Scientist: Our target is a YlbF family regulator from an Anaerolineae bacterium, possibly just one domain of it: MELTPEIKTAALDLVEAMKQDATIRRFLAAKEAVENDPQVSALETQLIELYQNLIARQQQGERLSEEEIQAFNSLRYQLRVHPLIAQRENALAQIKPYLAQISDEISYALGIDYTTLADAQCSGGCA

The starting binder is a nanobody, numbered sequentially along its chain: EVQLLESGGGLVQPGGSLRLSCAASGRTFNVPILAWFRQAPGKERELVSEIYSFGSPYYADSVKGRFTISRDNSKNTLYLQMNSLKPEDTAVYYCNAEQISPFFFLDYWGQGTLVTVSS

Here is the predicted structure of the unmutated complex.
Amino acid sequence: MELTPEIKTAALDLVEAMKQDATIRRFLAAKEAVENDPQVSALETQLIELYQNLIARQQQGERLSEEEIQAFNSLRYQLRVHPLIAQRENALAQIKPYLAQISDEISYALGIDYTTLADAQCSGGCA
Amino acid sequence: EVQLLESGGGLVQPGGSLRLSCAASGRTFNVPILAWFRQAPGKERELVSEIYSFGSPYYADSVKGRFTISRDNSKNTLYLQMNSLKPEDTAVYYCNAEQISPFFFLDYWGQGTLVTVSS
């Protein structure tokens, strides 16, 4: 079943309303600041690619070296303390209650646990 | 979201053993990094042990050879086997899960379970 144009439009209208909230704006600005910093965004991409590579190789039965794991952890720690990454993660934490309220409103109006049901659809397949 | 609940803490004599458990609920227990942290009264929270989707676990020097971290993916449970316990191990122990995502990093924390090592 595909989404109707009406539902897609309503979702976009909701997003535009959400973007008027100062806390949402702060998160989006922090996210954009990371994306627009060439050094930080490259390091984050490198971490994600390294993680995916290590997981895939281990799943194929390869024994990973301690040196590779240390390189992964070194990069992980470097990013977690970076000011732009820290700002984004802090801003994300501040919008979580707001996002929960939106989910609760949808759940109440539909009479279902919207977040839990949508989350189950992504089991094992979402990042 | 991932919800974490620790259990298995308690009062134990020096030299004794405890096994901590951390049960995950909500989303699947499909996170790349699971860890135990502890916080003694008046001290900063410190990393005790980490286990990854890959490779060997990490242990802090103060617990090497005495503590063993493990995970059971079929039960969505992280464990910490603590042997040869010392009074210095007295702390609240926290379970931690770190999700690495293209969009952000997320930490999930449990409420903690108290371990007291005392005569």

How does it sit on the target?

Colleague: It has no reliably predicted placement. All the structures and outcomes we discuss are computed, not measured. Each variant is compared with the best design so far, the incumbent.

Scientist: How would binding shift with p.Phe103Leu, in the binder's CDR3? The phenylalanine has no established partner.

Colleague: It would probably not shift. Leu103 just grazes the target's Arg88, apparently too little to matter.

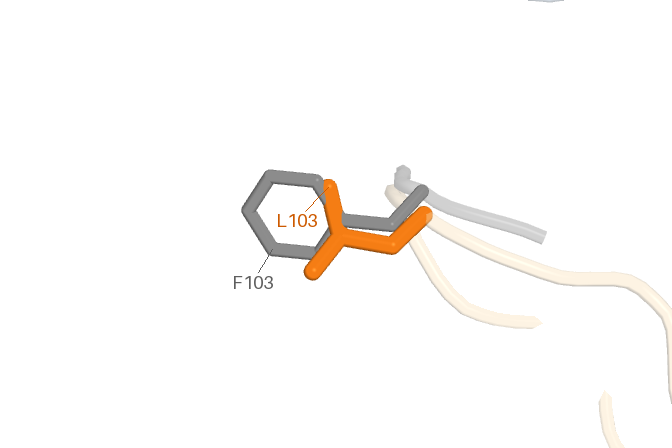
Close-up of p.Phe103Leu, with no target residue near enough to draw; close-ups show old side chains in gray, new ones in orange and target residues in blue. In every panel, a dashed line is a polar contact in that particular model; the text counts only contacts that most of the models share.

Scientist: Would you expect p.Arg27Ala, in CDR1, to help engagement? Arg27 has no dependable contacts.

Colleague: No, predicted engagement seems unaffected. Removing the long, positive side chain leaves the placement uncertain.

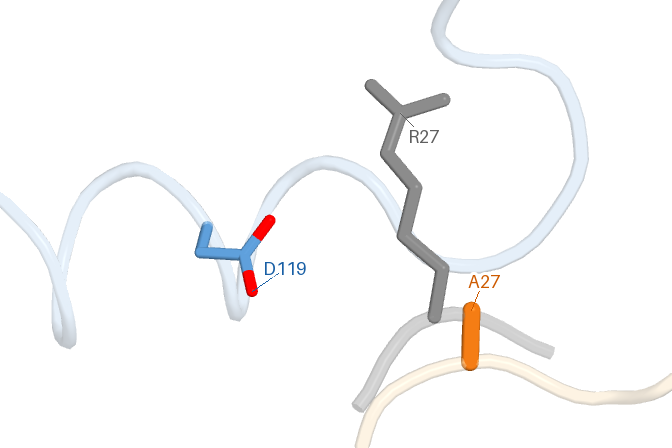
Close-up of p.Arg27Ala with the target's Asp119.

Scientist: Predict the outcome of p.Asp107Glu, at another CDR3 position without a known partner.

Colleague: Complex formation is predicted to be unaffected. The glutamate keeps the charge and reaches further, but finds no consistent contact.

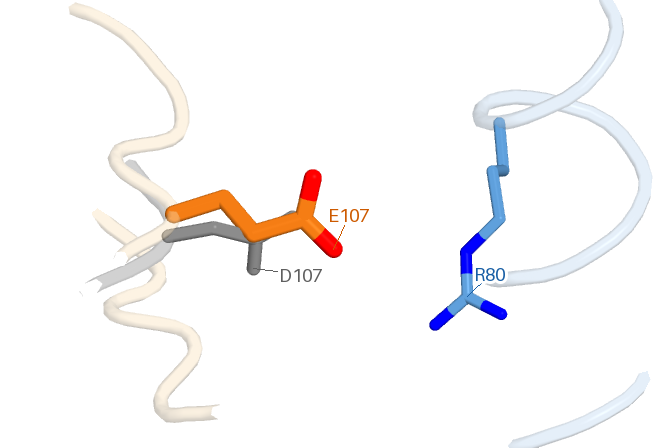
Close-up of p.Asp107Glu with the target's Arg80.

Scientist: What happens if we go with p.Ile33Met + p.Glu50Tyr + p.Ser56Tyr + p.Phe104Ile? These span all three CDRs, and none of the old residues has a defined contact.

Colleague: Predicted binding is roughly unchanged. Even with added aromatics in CDR2, the binder finds no convincing position.

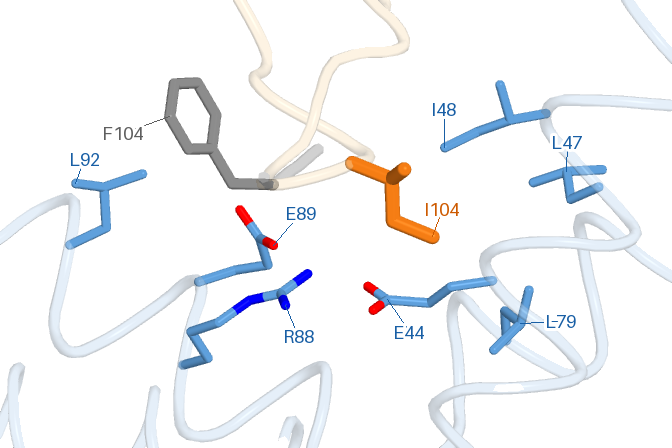
Close-up of p.Phe104Ile with target residues including Leu47, Ile48, Arg88 and Leu92.

Scientist: Would swapping the incumbent for p.Phe105Leu improve our hit? That CDR3 ring has no assignable partner either.

Colleague: No, it's predicted to be a lateral change. The smaller hydrophobic residue leaves the complex unresolved, so we learn little about the position.

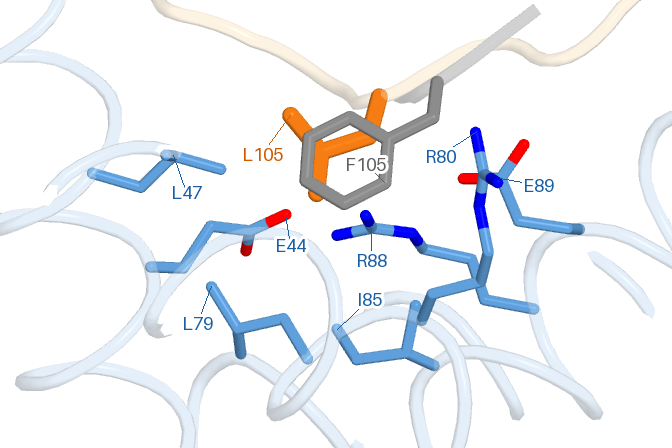
Close-up of p.Phe105Leu with target residues including Leu47, Leu79 and Arg80.

Scientist: How would binding shift with p.Pro32Ser, in CDR1, where the proline's contacts are unknown?

Colleague: It would probably stay put. Serine allows more backbone freedom, but no clear arrangement emerges.

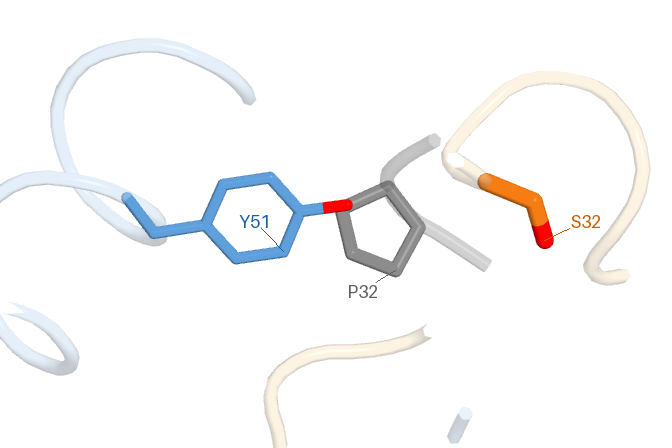
Close-up of p.Pro32Ser with the target's Tyr51.

Scientist: Would you expect p.Pro32Asp + p.Phe54Leu + p.Ser56Met + p.Ile100Arg to help? Again all three CDRs change, at positions with no settled contacts.

Colleague: No, it should hinder engagement, by the prediction. The placement stays uncertain, so contacts can't explain why. Trading nonpolar residues for charges might cost something, but no edit can be singled out.

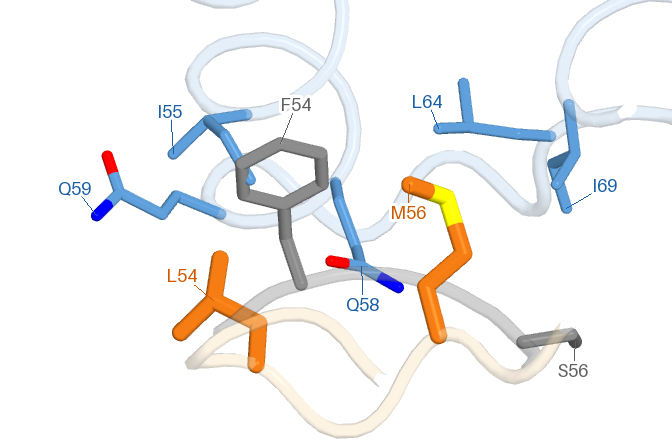
Close-up of p.Phe54Leu + p.Ser56Met, the old binder laid onto the new pose, with target residues including Ile55, Gln58, Leu64 and Ile69.

Scientist: Predict the outcome of p.Ser53Arg + p.Phe104Val + p.Phe105Trp + p.Leu106Ile. The serine is in CDR2, the rest in CDR3, all without firm partners.

Colleague: Complex formation is predicted to be about as before. Reshaping that hydrophobic stretch and adding a charge yields no trustworthy pose. The starting design is still the incumbent.

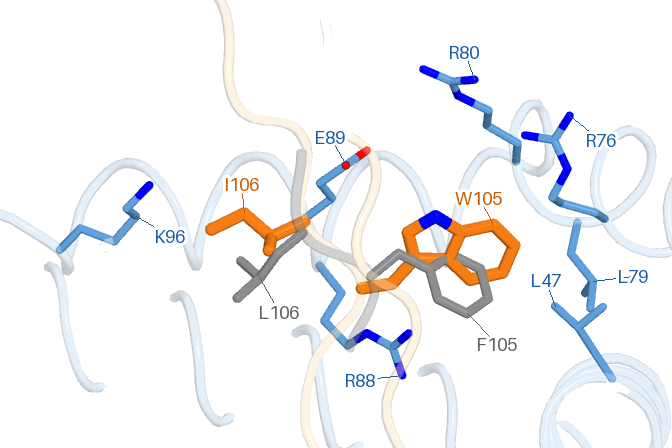
Close-up of p.Phe105Trp + p.Leu106Ile with target residues including Leu47, Arg80, Glu89 and Lys96.

Scientist: What happens if we go with p.Ser101Thr + p.Asp107Trp? Neither CDR3 residue has a defined contact to begin with.

Colleague: Predicted binding improves, and this becomes the incumbent. Trp107 lies against the target's Arg80, while Thr101 only brushes its Ile48. A broad indole ring suits an arginine's flat head and aliphatic stem, so it may provide an anchor, though this variant can't separate the two edits.

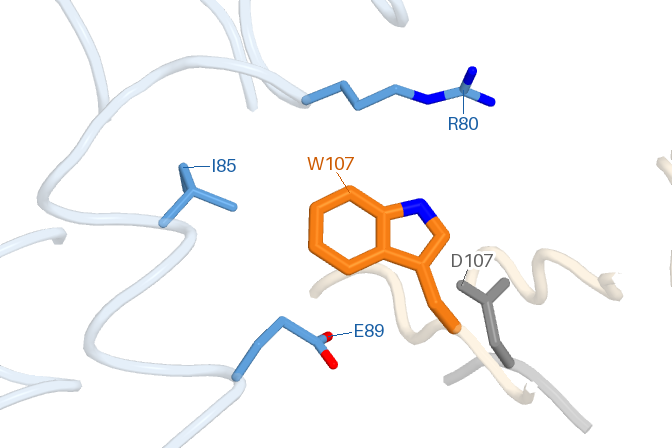
Close-up of p.Asp107Trp with the target's Arg80, Ile85 and Glu89.

Scientist: Would swapping the incumbent for p.Leu106His improve our hit? Leu106, next to that tryptophan, now rests on the target's Leu92.

Colleague: Yes, a large predicted improvement, and we carry it forward. His106 still meets Leu92, and the new contacts appear elsewhere in CDR3. The binder's Asn96 hydrogen-bonds to the target's Arg80, Glu98 settles against that arginine, and Ile100 reaches the target's Leu47, although Phe105 leaves the target's Ile85. Perhaps a flat, polar ring, near the target's Glu89, lets the whole loop seat better.

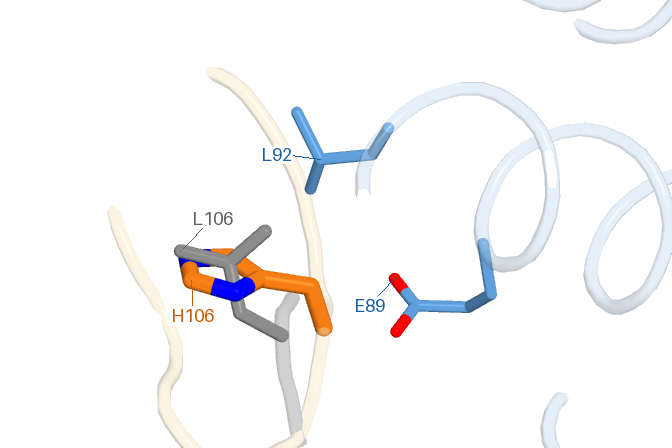
Close-up of p.Leu106His with the target's Glu89 and Leu92.

Scientist: How would binding shift with p.Phe103Gly? In the incumbent, Phe103 only skims the target's Ile48.

Colleague: It would likely weaken a great deal. Gly103 lightly touches the target's Glu44 and Ile48, but the binder's Arg27, Glu98 and Ile100 lose their packing against Asp119, Arg80 and Leu47, respectively. Glycine's flexibility may unsettle the loop. Leucine here made no difference, though that was before the binder had a defined pose.

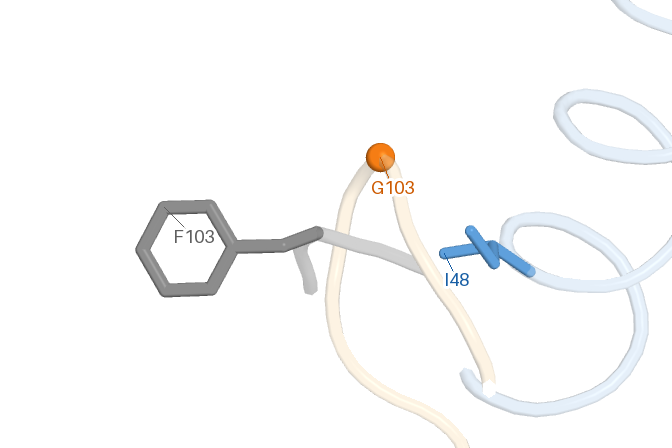
Close-up of p.Phe103Gly with the target's Ile48.

Scientist: Would you expect p.Ile100Leu + p.Phe103Gly to help? Besides Phe103's slight contact, that replaces Ile100, which nestles among the target's Leu47, Ile48, Tyr51 and Phe72.

Colleague: No, it should hinder engagement severely in the model. Leu100 keeps only Ile48 and Tyr51, and Gly103 again skims Glu44 and Ile48. The binder's Phe54 gains the target's Gln58, but Glu98 loses its packing with Arg80, and Phe105 with Arg76 and Leu79. Leucine's branching may fit less well, but the glycine alone already causes a large drop.

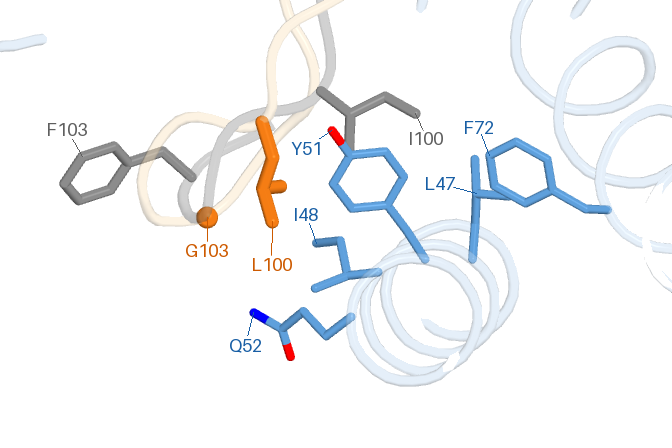
Close-up of p.Ile100Leu + p.Phe103Gly with the target's Leu47, Ile48, Tyr51, Gln52 and Phe72.

Scientist: Predict the outcome of p.Trp107Asp, restoring the original residue. Trp107 covers the target's Arg80, Ile85 and Glu89, with a backbone hydrogen bond to Glu89.

Colleague: Complex formation is predicted to be strongly disfavoured. Asp107 forms a salt bridge with Arg80 but gives up the rest, and the binder's Glu98 and Phe105 lose packing against Arg80 and Arg76, respectively. This isolates the tryptophan's value. The spot seems to need broad coverage more than a complementary charge, which also fits glutamate's earlier failure to help.

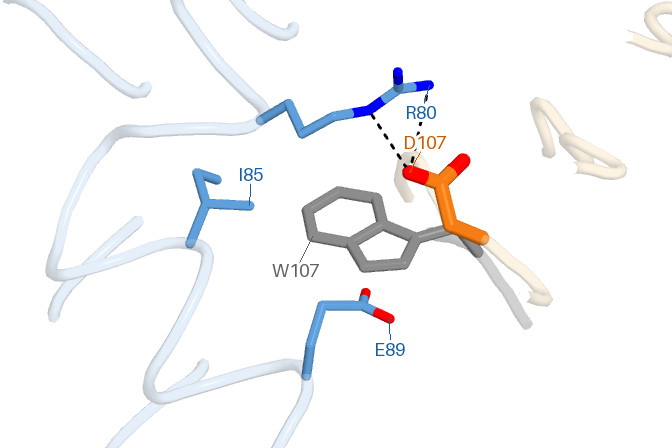
Close-up of p.Trp107Asp with the target's Arg80, Ile85 and Glu89.

Scientist: What happens if we go with p.Tyr52Phe + p.Tyr58Asn + p.Pro102Arg + p.Phe104Gly? In CDR2, Tyr52 rests on the target's Asn73 and hydrogen-bonds to it, while Tyr58 has no lasting contact. In CDR3, Pro102 grazes the target's Ile48 and Gln52, and Phe104 leans on its Arg88 and Leu92.

Colleague: Predicted binding improves, giving a new incumbent. Phe52 stays against Asn73 without the hydrogen bond. The other new residues make only glancing target contacts: Asn58 with Asn73 and Tyr77, Arg102 with Ile48, and Gly104 with Glu44 and Ile48.

Meanwhile, the binder's Phe54 gains the target's Gln58, and His106 now presses against the target's Glu89 and hydrogen-bonds to it. Removing the bulky Phe104 might let the histidine settle, but no single edit can take the credit.

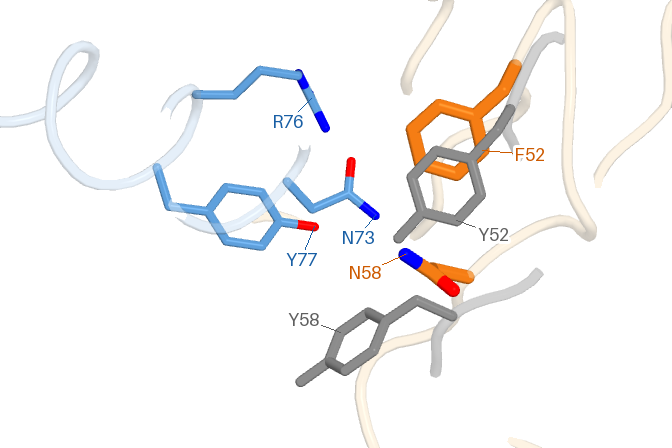
Close-up of p.Tyr52Phe + p.Tyr58Asn with the target's Asn73, Arg76 and Tyr77.

Scientist: Would swapping the incumbent for p.Glu50Val + p.Phe52Pro + p.Gly55Asn + p.Glu98Lys improve our hit? In CDR2, Glu50 salt-bridges the target's Arg76 and lies against Tyr77, hydrogen-bonding to it; Phe52 meets Asn73, and Gly55 skims Ile69. In CDR3, Glu98 salt-bridges the target's Arg76 and Arg80.

Colleague: No, it's a major predicted setback, and the binder no longer has a reliable pose. Both acids facing the arginines are gone, and lysine would bring a like charge toward them. That is a plausible cause, though proline could also distort CDR2.

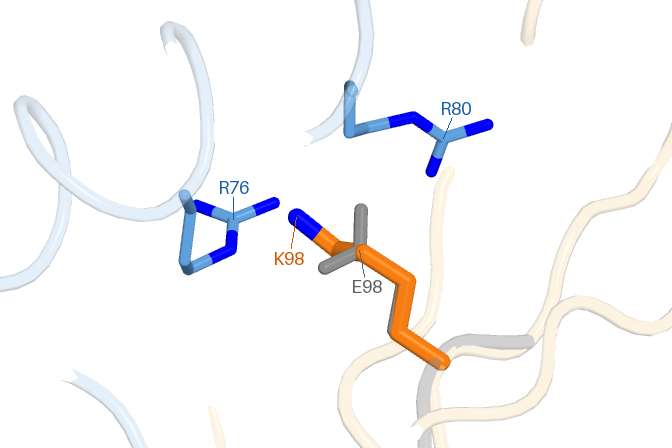
Close-up of p.Glu98Lys, the variant laid onto the earlier design's pose, with the target's Arg76 and Arg80.

Scientist: How would binding shift with p.Glu50Tyr + p.Phe54Leu + p.Glu98Arg + p.Phe105Tyr? The glutamates make the contacts just described. Phe54 sits among the target's Tyr51, Leu54, Gln58, Leu64, Ile69 and Phe72. Phe105 fits against its Glu44, Leu47, Arg76, Leu79 and Arg80, with backbone hydrogen bonds to Glu44 and Arg88.

Colleague: It would likely weaken sharply, again leaving the placement uncertain. Losing the acids and adding a positive charge is the shared suspect. Tyr50 appeared in a neutral variant earlier, but there was then no established salt bridge to lose. A smaller residue at 54 or a hydroxyl at 105 could contribute too.

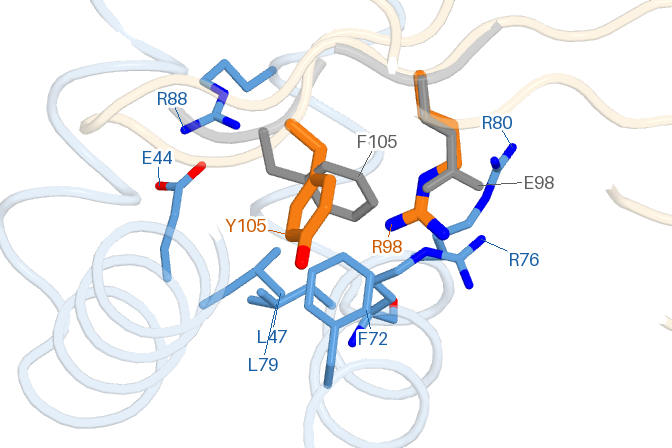
Close-up of p.Phe105Tyr + p.Glu98Arg, the variant laid onto the earlier design's pose, with target residues including Leu47, Arg76, Leu79 and Arg80.

Scientist: Which design comes out best overall?

Colleague: The one carrying p.Tyr52Phe + p.Tyr58Asn + p.Ser101Thr + p.Pro102Arg + p.Phe104Gly + p.Leu106His + p.Asp107Trp. It is predicted to bind far better than the start, with a confidently modelled interface: EVQLLESGGGLVQPGGSLRLSCAASGRTFNVPILAWFRQAPGKERELVSEIFSFGSPNYADSVKGRFTISRDNSKNTLYLQMNSLKPEDTAVYYCNAEQITRFGFHWYWGQGTLVTVSS

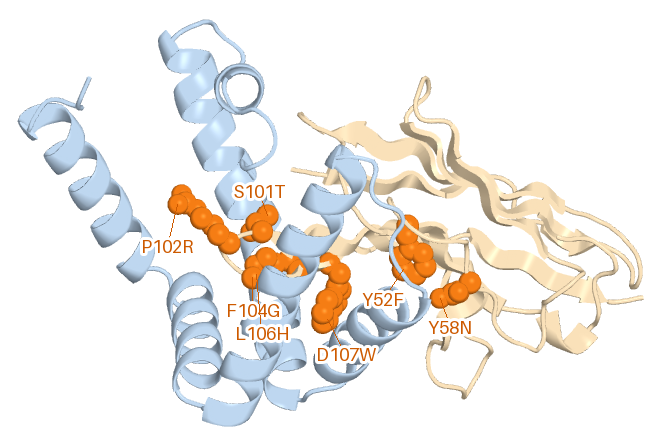
The whole final complex, with the target pale blue, the binder pale orange and side chains that differ from the start as orange spheres.

Scientist: What does this target want from a binder?

Colleague: The predictions favour covering its largely helical face with hydrophobic side chains and meeting Arg76 and Arg80 with acids. The binder's Glu50 and Glu98 supply the charges, while Asn96 and framework Phe37 also attend Arg80. Phe54, Ile100 and Phe105 fill the nonpolar patches around the target's Leu47, Tyr51, Phe72 and Leu79, with Pro32 and Ile33 alongside. These roles rest mainly on modelled contacts and combined edits.

The clearest single-edit evidence favours a large aromatic, tryptophan, at binder position 107, over the target's Arg80, Ile85 and Glu89, and a polar ring, histidine, at 106, beside its Glu89 and Leu92. The predictions argue against an acid at 107 and against glycine at 103, even though Phe103 hardly meets the target. More tentatively, they disfavour removing the glutamates at 50 and 98 or putting a positive charge at 98.